Researcher: The target is Glo, with this sequence: MRLLPLLLLFSTSAFASTDCEKAESMLSPSVHLVVQALRLHKQNADHKTIAQWRVNTFNPEIEKIITANELSPKELMSPDLSLTREVYNDVMMRSKIYVGHVYSYSKGTINEDAVEEQRKAINAVVQKFKSICVSQ

The starting design is a minibinder of 84 residues: SIEEILFTGPSELVKEVFEELVKALEGKSLKEQLELIAETMKEIYKKFEEADADDDDEDEPDYFDAYMKLRALYKKIKEEEKKQ

Co-folded model of the target and the binder:
């Protein structure tokens, strides 16, 4: 069994909530996609390669995460404030922005600082989630 | 305040939407305000998704920022409602 990033290893000795388990089911695969985008970025992939990856991998995998978590279009637009929904809004939407920045960087329309800033923003959400779910 | 949340650094893309929202909220109950904000969030989310669908559309960050401001406002008013 492949071990996922540290964020995905919740302590079973603490009282872990069902909300934290559902949040992990969205966060883990989203982080995996962000890592793939980062790899393309560090390899200096051209914009056509990134666009093909968006269509063939990123977009379908995002839809799988949504489907696996039983999120309807109505629920995706809901202002629901649960931890599960907060992870979706902050991580999934930021992942889409990050992938867009990787694409824009490959076209020369933004610089490395802009791409790195968005990666750091995703990392901050991951740390917030660990603070809520692991330290409880 | 509502205006501090919405008008601290908004993109020109969403400024008119926020101005119309503030006018529409005037005189409404807290429950009605929550409903109007939620409807506006749905509209902004749709704009975010439309921008995301186009590789060359770079407006996603602006719509995301607007969405997060509306969520912050929603949370604030929801807390006010709970005190009643």
């Amino acid at each position: 069994m492949r071990l996922l990033p540290l964020l995905l290893l919740f302590s079973t000795s603490a009282f872990a909530s069902t909300d934290c388990e559902k949040a992990e089911s969205m966060l883990s695969p989203s982080v995996h996609l962000v890592v793939q985008a980062l790899r393309l970025h560090k390899q200096n992939a051209d914009h056509k390669t990134i666009a093909q990856w968006r269509v063939n991998t990123f977009n379908p995998e995002i839809e799988k995460i949504i489907t696996a978590n039983e999120l309807s279009p109505k629920e995706l637009m809901s202002p629901d404030l649960s931890l599960t929904r907060e992870v979706y809004n902050d991580v999934m939407m930021r992942s889409k922005i990050y992938v867009g920045h990787v694409y824009s960087y490959s076209k020369g329309t933004i610089n490395e600082d802009a791409v790195e800033e968005q990666r750091k923003a995703i990392n901050a959400v991951v740390q917030k989630f660990k603070s809520i779910c692991v330290s409880q | 305040s509502i205006e501090e949340i919405l008008f601290t650094g908004p993109s020109e893309l969403v400024k008119e939407v926020f101005e119309e929202l503030v006018k529409a909220l005037e005189g409404k109950s807290l429950k009605e305000q929550l409903e109007l904000i939620a409807e506006t969030m749905k509209e902004i989310y749709k704009k975010f998704e439309e921008a995301d669908a186009d590789d060359d559309d770079e407006d996603e960050p602006d719509y995301f920022d607007a969405y997060m401001k509306l969520r912050a406002l929603y949370k604030k008013i929801k807390e006010e409602e709970k005190k009643q």

How does it sit on the target?

Modeller: It uses helices 3 and 4 and the loop between them. Binder Tyr45, Phe48, Phe64 and Tyr67 cover a largely hydrophobic surface that includes target Leu76, Met77, Met93 and Ile97. Around it, salt bridges join binder Glu49 to target Lys96, binder Asp52 and Asp55 to target Arg54, and binder Arg71 to target Asp90. These structures and all the binding effects are computed, so however plausible, none is a measurement.

Researcher: What does the mutation Met41Phe do in the binder's helix 3?

Modeller: It is predicted to be harmful. The methionine rests against target Pro79, whereas the ring meets target Met77. Farther away, binder Asp52 loses its salt bridge to target Arg54, and binder Asp56 its hydrogen bond to target Tyr103. The added bulk may disturb how this design sits.

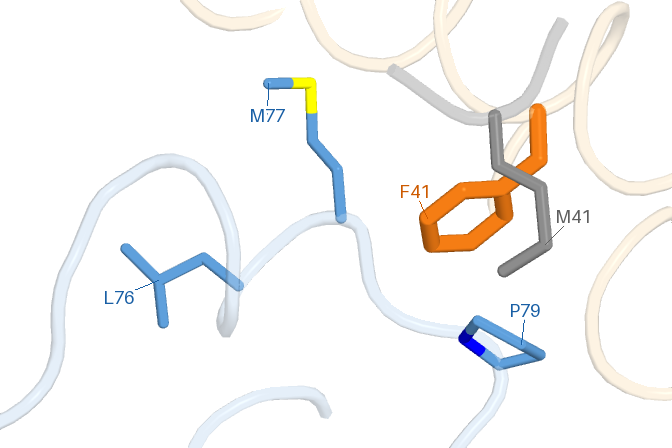
Met41Phe near target Leu76, Met77 and Pro79, with the old side chain gray, the new one orange and target residues blue. In every panel, a dashed line is a polar contact in that particular model; a bond that most other predictions lack is treated as absent in the text.

Researcher: And Tyr45Met, one turn along?

Modeller: That candidate comes out far behind in the prediction. The tyrosine spans target Leu76, Met77 and Met93, and with methionine the binder has no reliable placement. A thin, flexible chain probably cannot replace the broad ring across that patch.

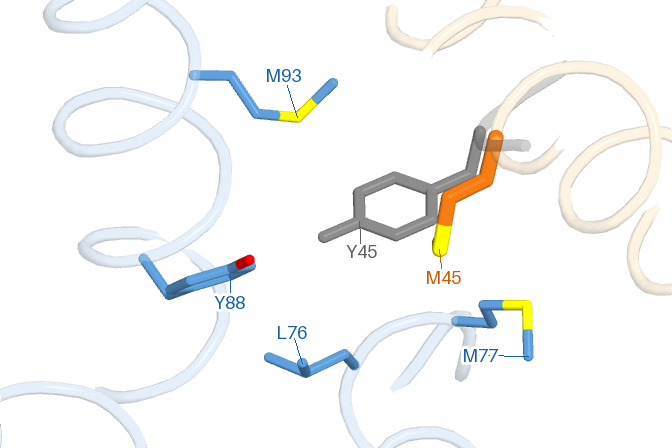
Tyr45Met laid onto the parent's pose, with target Leu76, Met77, Tyr88 and Met93.

Researcher: How does Met68Asn fare in helix 4?

Modeller: The predicted effect is strongly negative. The methionine lies against target Asp90, and the candidate finds no convincing way to dock. That contact hardly explains so large a loss, though asparagine's poor fit in helices could contribute.

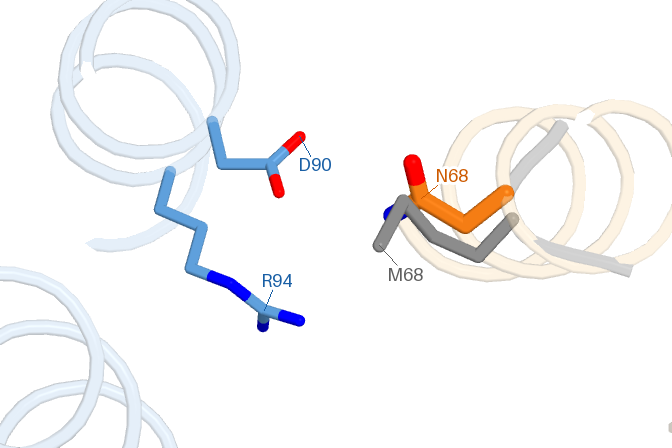
Met68Asn beside target Asp90 and Arg94.

Researcher: What about Lys46Ala in helix 3?

Modeller: It is predicted to be harmless, with no gain, so the starting design remains the parent sequence. The lysine touches target Met77, while alanine makes no lasting contact. That interaction appears dispensable.

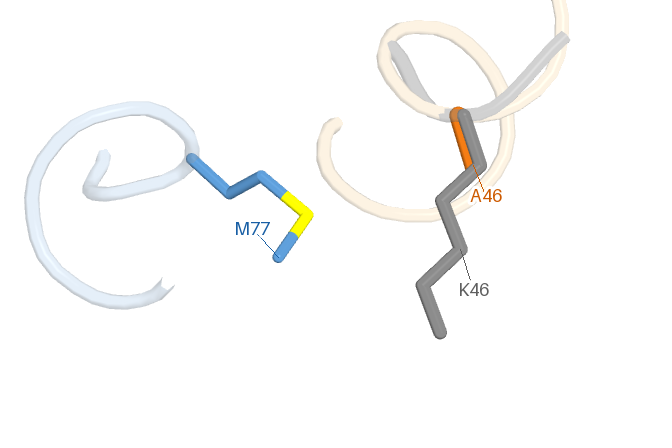
Lys46Ala next to target Met77.

Researcher: What happens with Glu60Phe in helix 4?

Modeller: It is predicted to be very harmful. The glutamate only grazes target Arg54, Lys96 and Ile97, yet with phenylalanine the binder's position becomes uncertain. A rigid, bulky ring may not fit the space there.

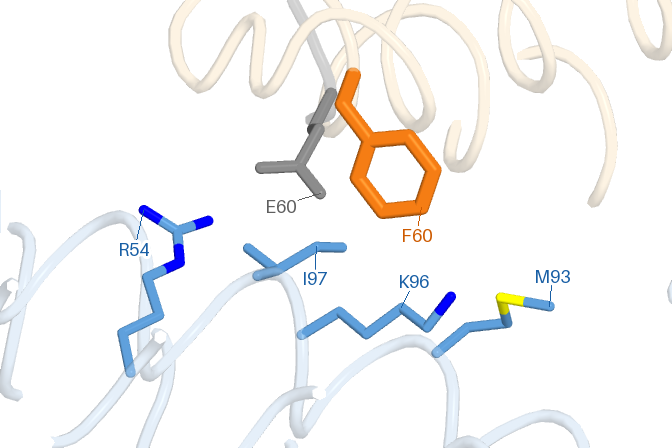
Glu60Phe among target Arg54, Met93, Lys96 and Ile97.

Researcher: And Glu60Met at the same position?

Modeller: This comes out far ahead in the prediction and becomes the parent sequence. Methionine settles against target Lys96 and Ile97, which glutamate only brushes. Its flexible, nonpolar chain plausibly follows the isoleucine and the lysine's hydrocarbon stem in a way that a ring cannot.

The neighbours also adjust. Binder Asp57 gains a salt bridge to target Arg54 and contact with target Gly100, and binder Glu58 reaches target Ile110, while binder Asp56 lets go of target Tyr103 and Lys107.

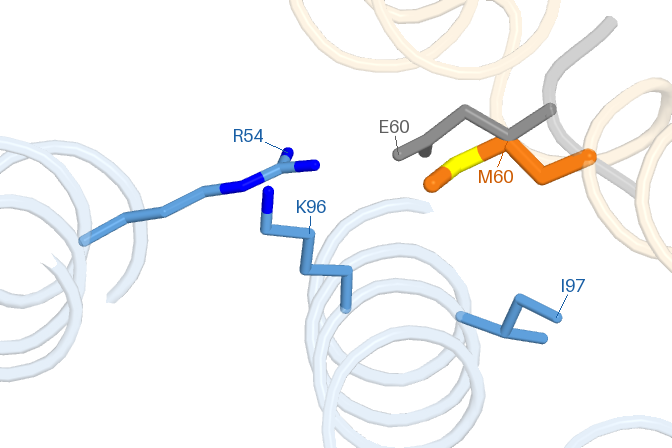
Glu60Met with target Arg54, Lys96 and Ile97.

Researcher: On that parent sequence, what does Phe64Ile do in helix 4?

Modeller: Its predicted effect is strongly negative. The phenylalanine lies across target Asp90, Met93, Arg94 and Ile97, and with isoleucine no dependable bound arrangement emerges. Isoleucine is hydrophobic too, so the likely problem is the exchange of a flat ring for a shorter, branched shape.

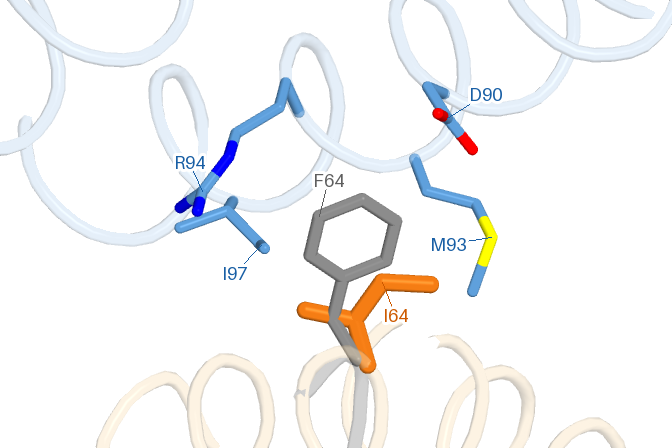
Phe64Ile laid onto the parent's pose, with target Asp90, Met93, Arg94 and Ile97.

Researcher: How about Arg71Gln, farther along that helix?

Modeller: The candidate comes out behind in the prediction. In the parent sequence, arginine forms salt bridges with target Glu86 and Asp90. Neutral glutamine gives these up and leans on target Leu81, which probably leaves the acidic patch poorly matched. Binder Glu58, Pro61 and Phe64 also lose touch with target Ile110, His101 and Asp90, respectively.

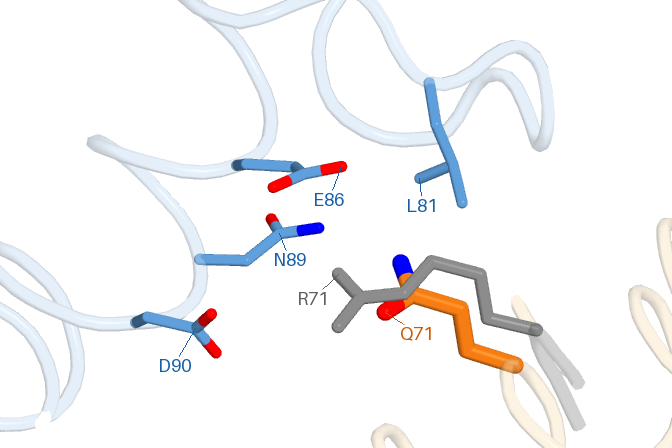
Arg71Gln near target Leu81, Glu86, Asn89 and Asp90.

Researcher: And Lys75Met, a turn later?

Modeller: It is predicted to be harmful. A salt bridge to target Glu86 gives way to a nonpolar contact with target Leu81. Binder Tyr45 gains a hydrogen bond and contact with target Tyr88, but binder Asp52, Glu58 and Met60 lose their respective links to target Arg54, Ile110 and Ile97. Positive charge seems to suit this end of the helix.

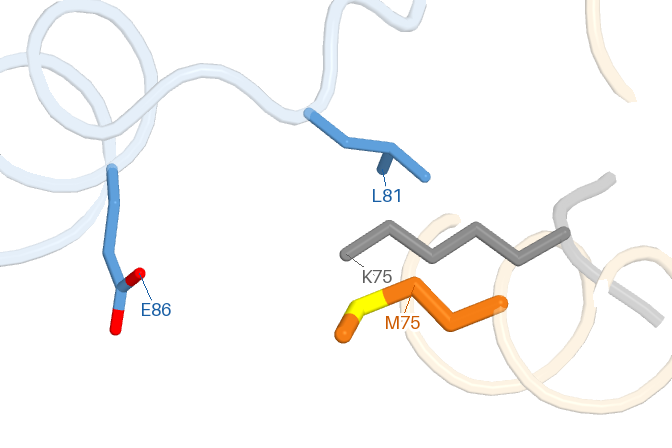
Lys75Met beside target Leu81 and Glu86.

Researcher: Back at position 64, how does Phe64Leu fare?

Modeller: Leucine comes out far behind in the prediction. It keeps target Met93 and Ile97 but trades Asp90 and Arg94 for Lys96, and the binder moves on the target. In helix 3, binder Met41 leaves target Pro79, and binder Tyr45 and Phe48 both leave target Met93. New polar links, from binder Asp56 to target Tyr103 and Lys107 and from binder Glu58 to target Ser104, apparently do not compensate. The ring probably helps keep both helices seated.

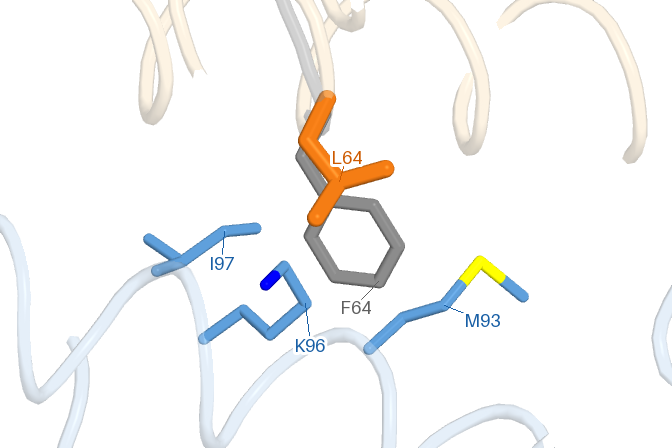
Phe64Leu with the parent laid onto the candidate's pose, beside target Met93, Lys96 and Ile97.

Researcher: What does Lys42Gln do in helix 3?

Modeller: The predicted effect is about neutral, and the mutation is not carried forward. Both side chains lie against target Met77, suggesting that this contact does not need the charge.

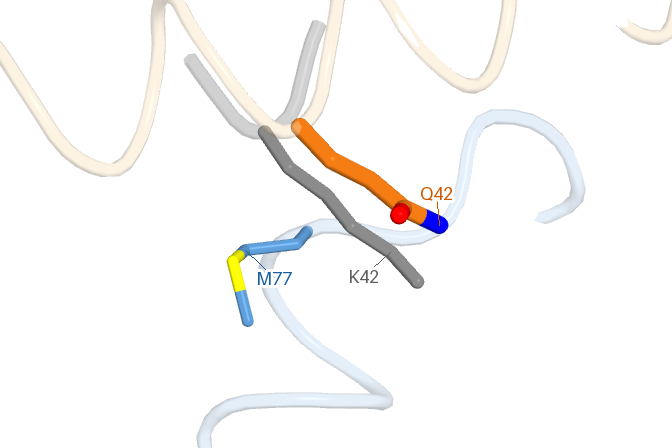
Lys42Gln alongside target Met77.

Researcher: What about Asp57Gly, at the start of helix 4?

Modeller: It comes out roughly level in the prediction, so the parent sequence stays. The aspartate's salt bridge to target Arg54 and contact with target Gly100 disappear, and glycine has no stable partner. Binder Glu58 also leaves target Ile110. Apparently the aspartate brings little net benefit.

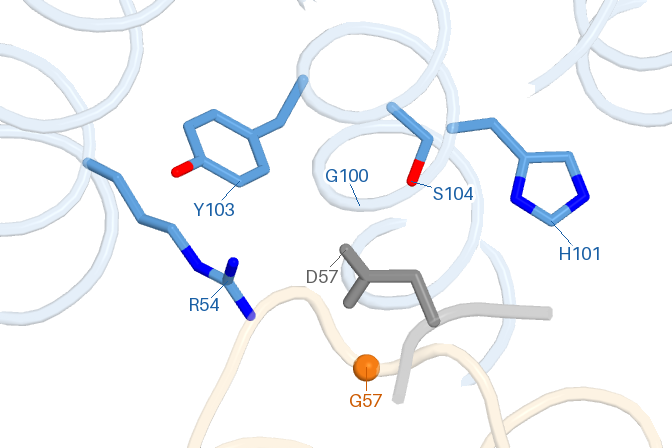
Asp57Gly near target Arg54, Gly100, His101, Tyr103 and Ser104.

Researcher: And Asp57Ala?

Modeller: That is predicted to be helpful, and it joins Glu60Met in the parent sequence. Alanine also gives up the salt bridge to target Arg54, but it keeps the contact with target Gly100 and adds His101. A glycine on the target leaves room for a close approach, and a methyl group plausibly fills that space, which a glycine on the binder cannot. Alanine's preference for helices may help as well.

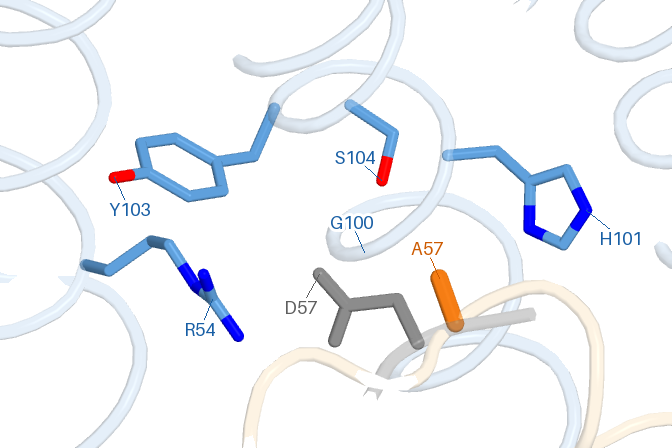
Asp57Ala near target Arg54, Gly100, His101, Tyr103 and Ser104.

Researcher: What does Glu58Lys do next door?

Modeller: It is predicted to be harmless but offers no advantage, so it is not kept. The glutamate rests on target Ile110, while lysine merely skims target His101. Since the charge can be reversed with so little effect, this position probably contributes little.

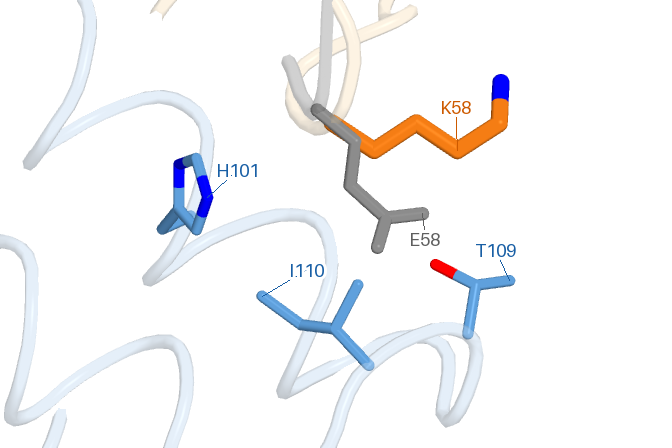
Glu58Lys with target His101, Thr109 and Ile110.

Researcher: How does Arg71Glu turn out?

Modeller: The predicted effect is strongly negative. Arginine pairs with target Glu86 and Asp90, and with glutamate the binder cannot be placed with any certainty. An acid facing those acids would probably be repelled, which fits a larger loss than with neutral glutamine.

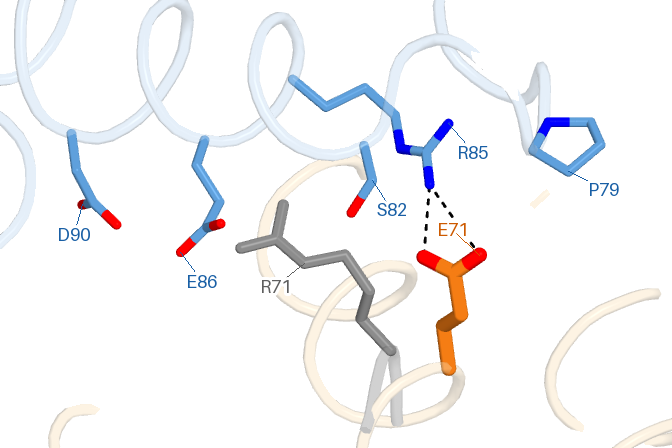
Arg71Glu near target Pro79, Ser82, Arg85, Glu86 and Asp90.

Researcher: What about Asp55Val, in the loop?

Modeller: This candidate comes out behind in the prediction. Valine still touches target Tyr103 but cannot make the aspartate's salt bridge to target Arg54. Nearby, binder Ala57 comes away from target Gly100 and His101, and binder Glu58 from target Ile110, although binder Tyr45 gains contact with target Leu76 and Tyr88, including a hydrogen bond to the latter. The salt bridge may hold the loop so that the start of helix 4 can reach the target.

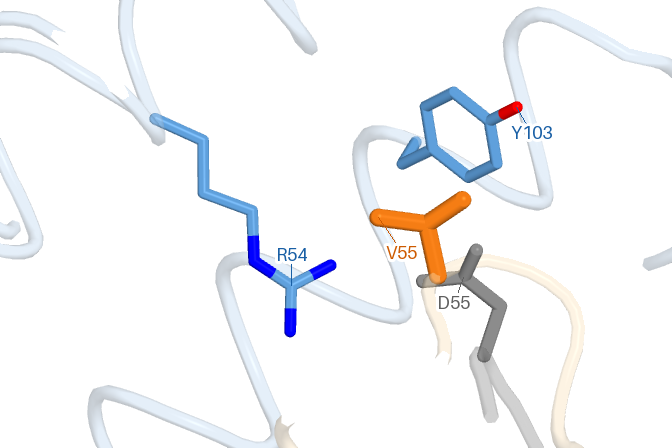
Asp55Val beside target Arg54 and Tyr103.

Researcher: And Phe64His?

Modeller: It comes out about even in the prediction, and the parent sequence keeps phenylalanine. Histidine covers the same target residues, Asp90, Met93, Arg94 and Ile97, and adds hydrogen bonds to Asp90 and Arg94 with no net gain. Set beside isoleucine and leucine, this suggests that a flat aromatic shape matters more here than hydrophobicity.

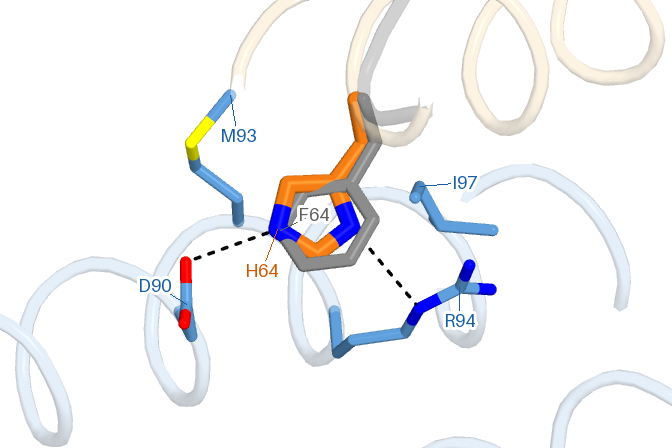
Phe64His among target Asp90, Met93, Arg94 and Ile97.

Researcher: What happens with Met68Lys?

Modeller: The mutation is predicted to be harmless, though no improvement, and is not carried forward. In this parent sequence the methionine only brushes target Asp90, and lysine puts its positive charge near target Arg94 at no apparent cost. Methionine and lysine are both long and comfortable in helices, which may be why they are tolerated where asparagine is not.

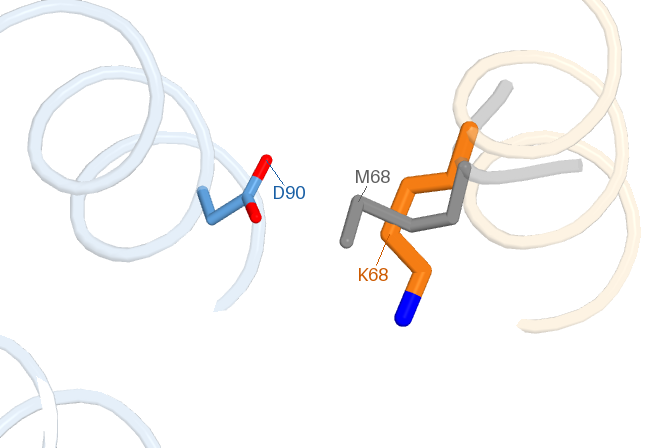
Met68Lys next to target Asp90.

Researcher: How does Met41Phe fare on the present parent sequence?

Modeller: Here the predicted effect is about neutral, so methionine stays. The ring keeps methionine's contact with target Pro79 and adds target Met77 and Ser78, while binder Tyr45 picks up target Leu76. The same mutation is predicted to be harmful in the starting design, where it leaves Pro79, so its effect seems to depend on the rest of the binder.

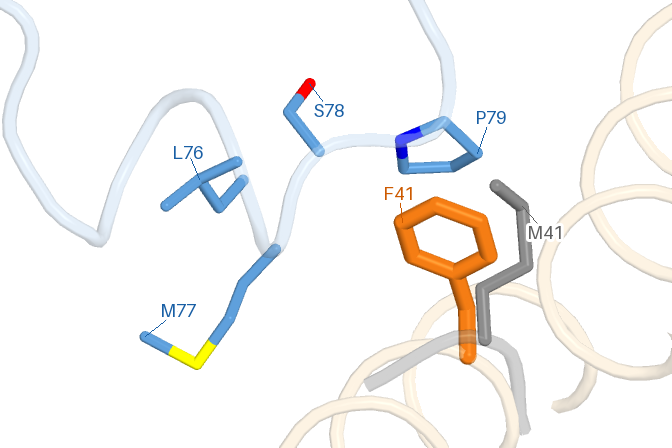
Met41Phe with target Leu76, Met77, Ser78 and Pro79.

Researcher: Which design is best overall?

Modeller: The one carrying Glu60Met and Asp57Ala. It comes out far ahead of the starting design in the prediction, with a confidently modelled interface. Its sequence is: SIEEILFTGPSELVKEVFEELVKALEGKSLKEQLELIAETMKEIYKKFEEADADDDAEDMPDYFDAYMKLRALYKKIKEEEKKQ

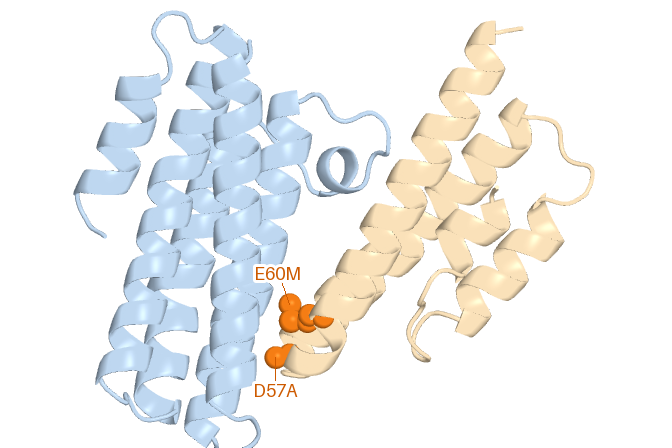
The whole final complex, with the target pale blue, the binder pale orange and the side chains of binder Ala57 and Met60 as orange spheres.

Researcher: So what does this target want from a binder?

Modeller: The predictions favor aromatic rings over the patch around target Met77, Met93 and Ile97, with tyrosine at binder position 45 and phenylalanine or histidine at 64. Binder Phe48 and Tyr67 share that surface, though no candidate tests them. Beside it, they favor a flexible, nonpolar methionine at 60, against target Lys96 and Ile97, and a small alanine at 57, against target Gly100 and His101. At the edges they favor complementary charge, with binder Arg71 facing target Glu86 and Asp90, binder Lys75 facing target Glu86, and binder Asp55 facing target Arg54.

Binder positions 42, 46 and 58 look more forgiving, while 68 seems to prefer a long side chain suited to a helix. The predictions argue against replacing the rings at 45 or 64 with nonaromatic chains, putting a bulky ring at 60, or removing the charges at 55, 71 or 75, and strongly against an acid at 71. Extra bulk at 41 brings no predicted gain, even when it adds contacts.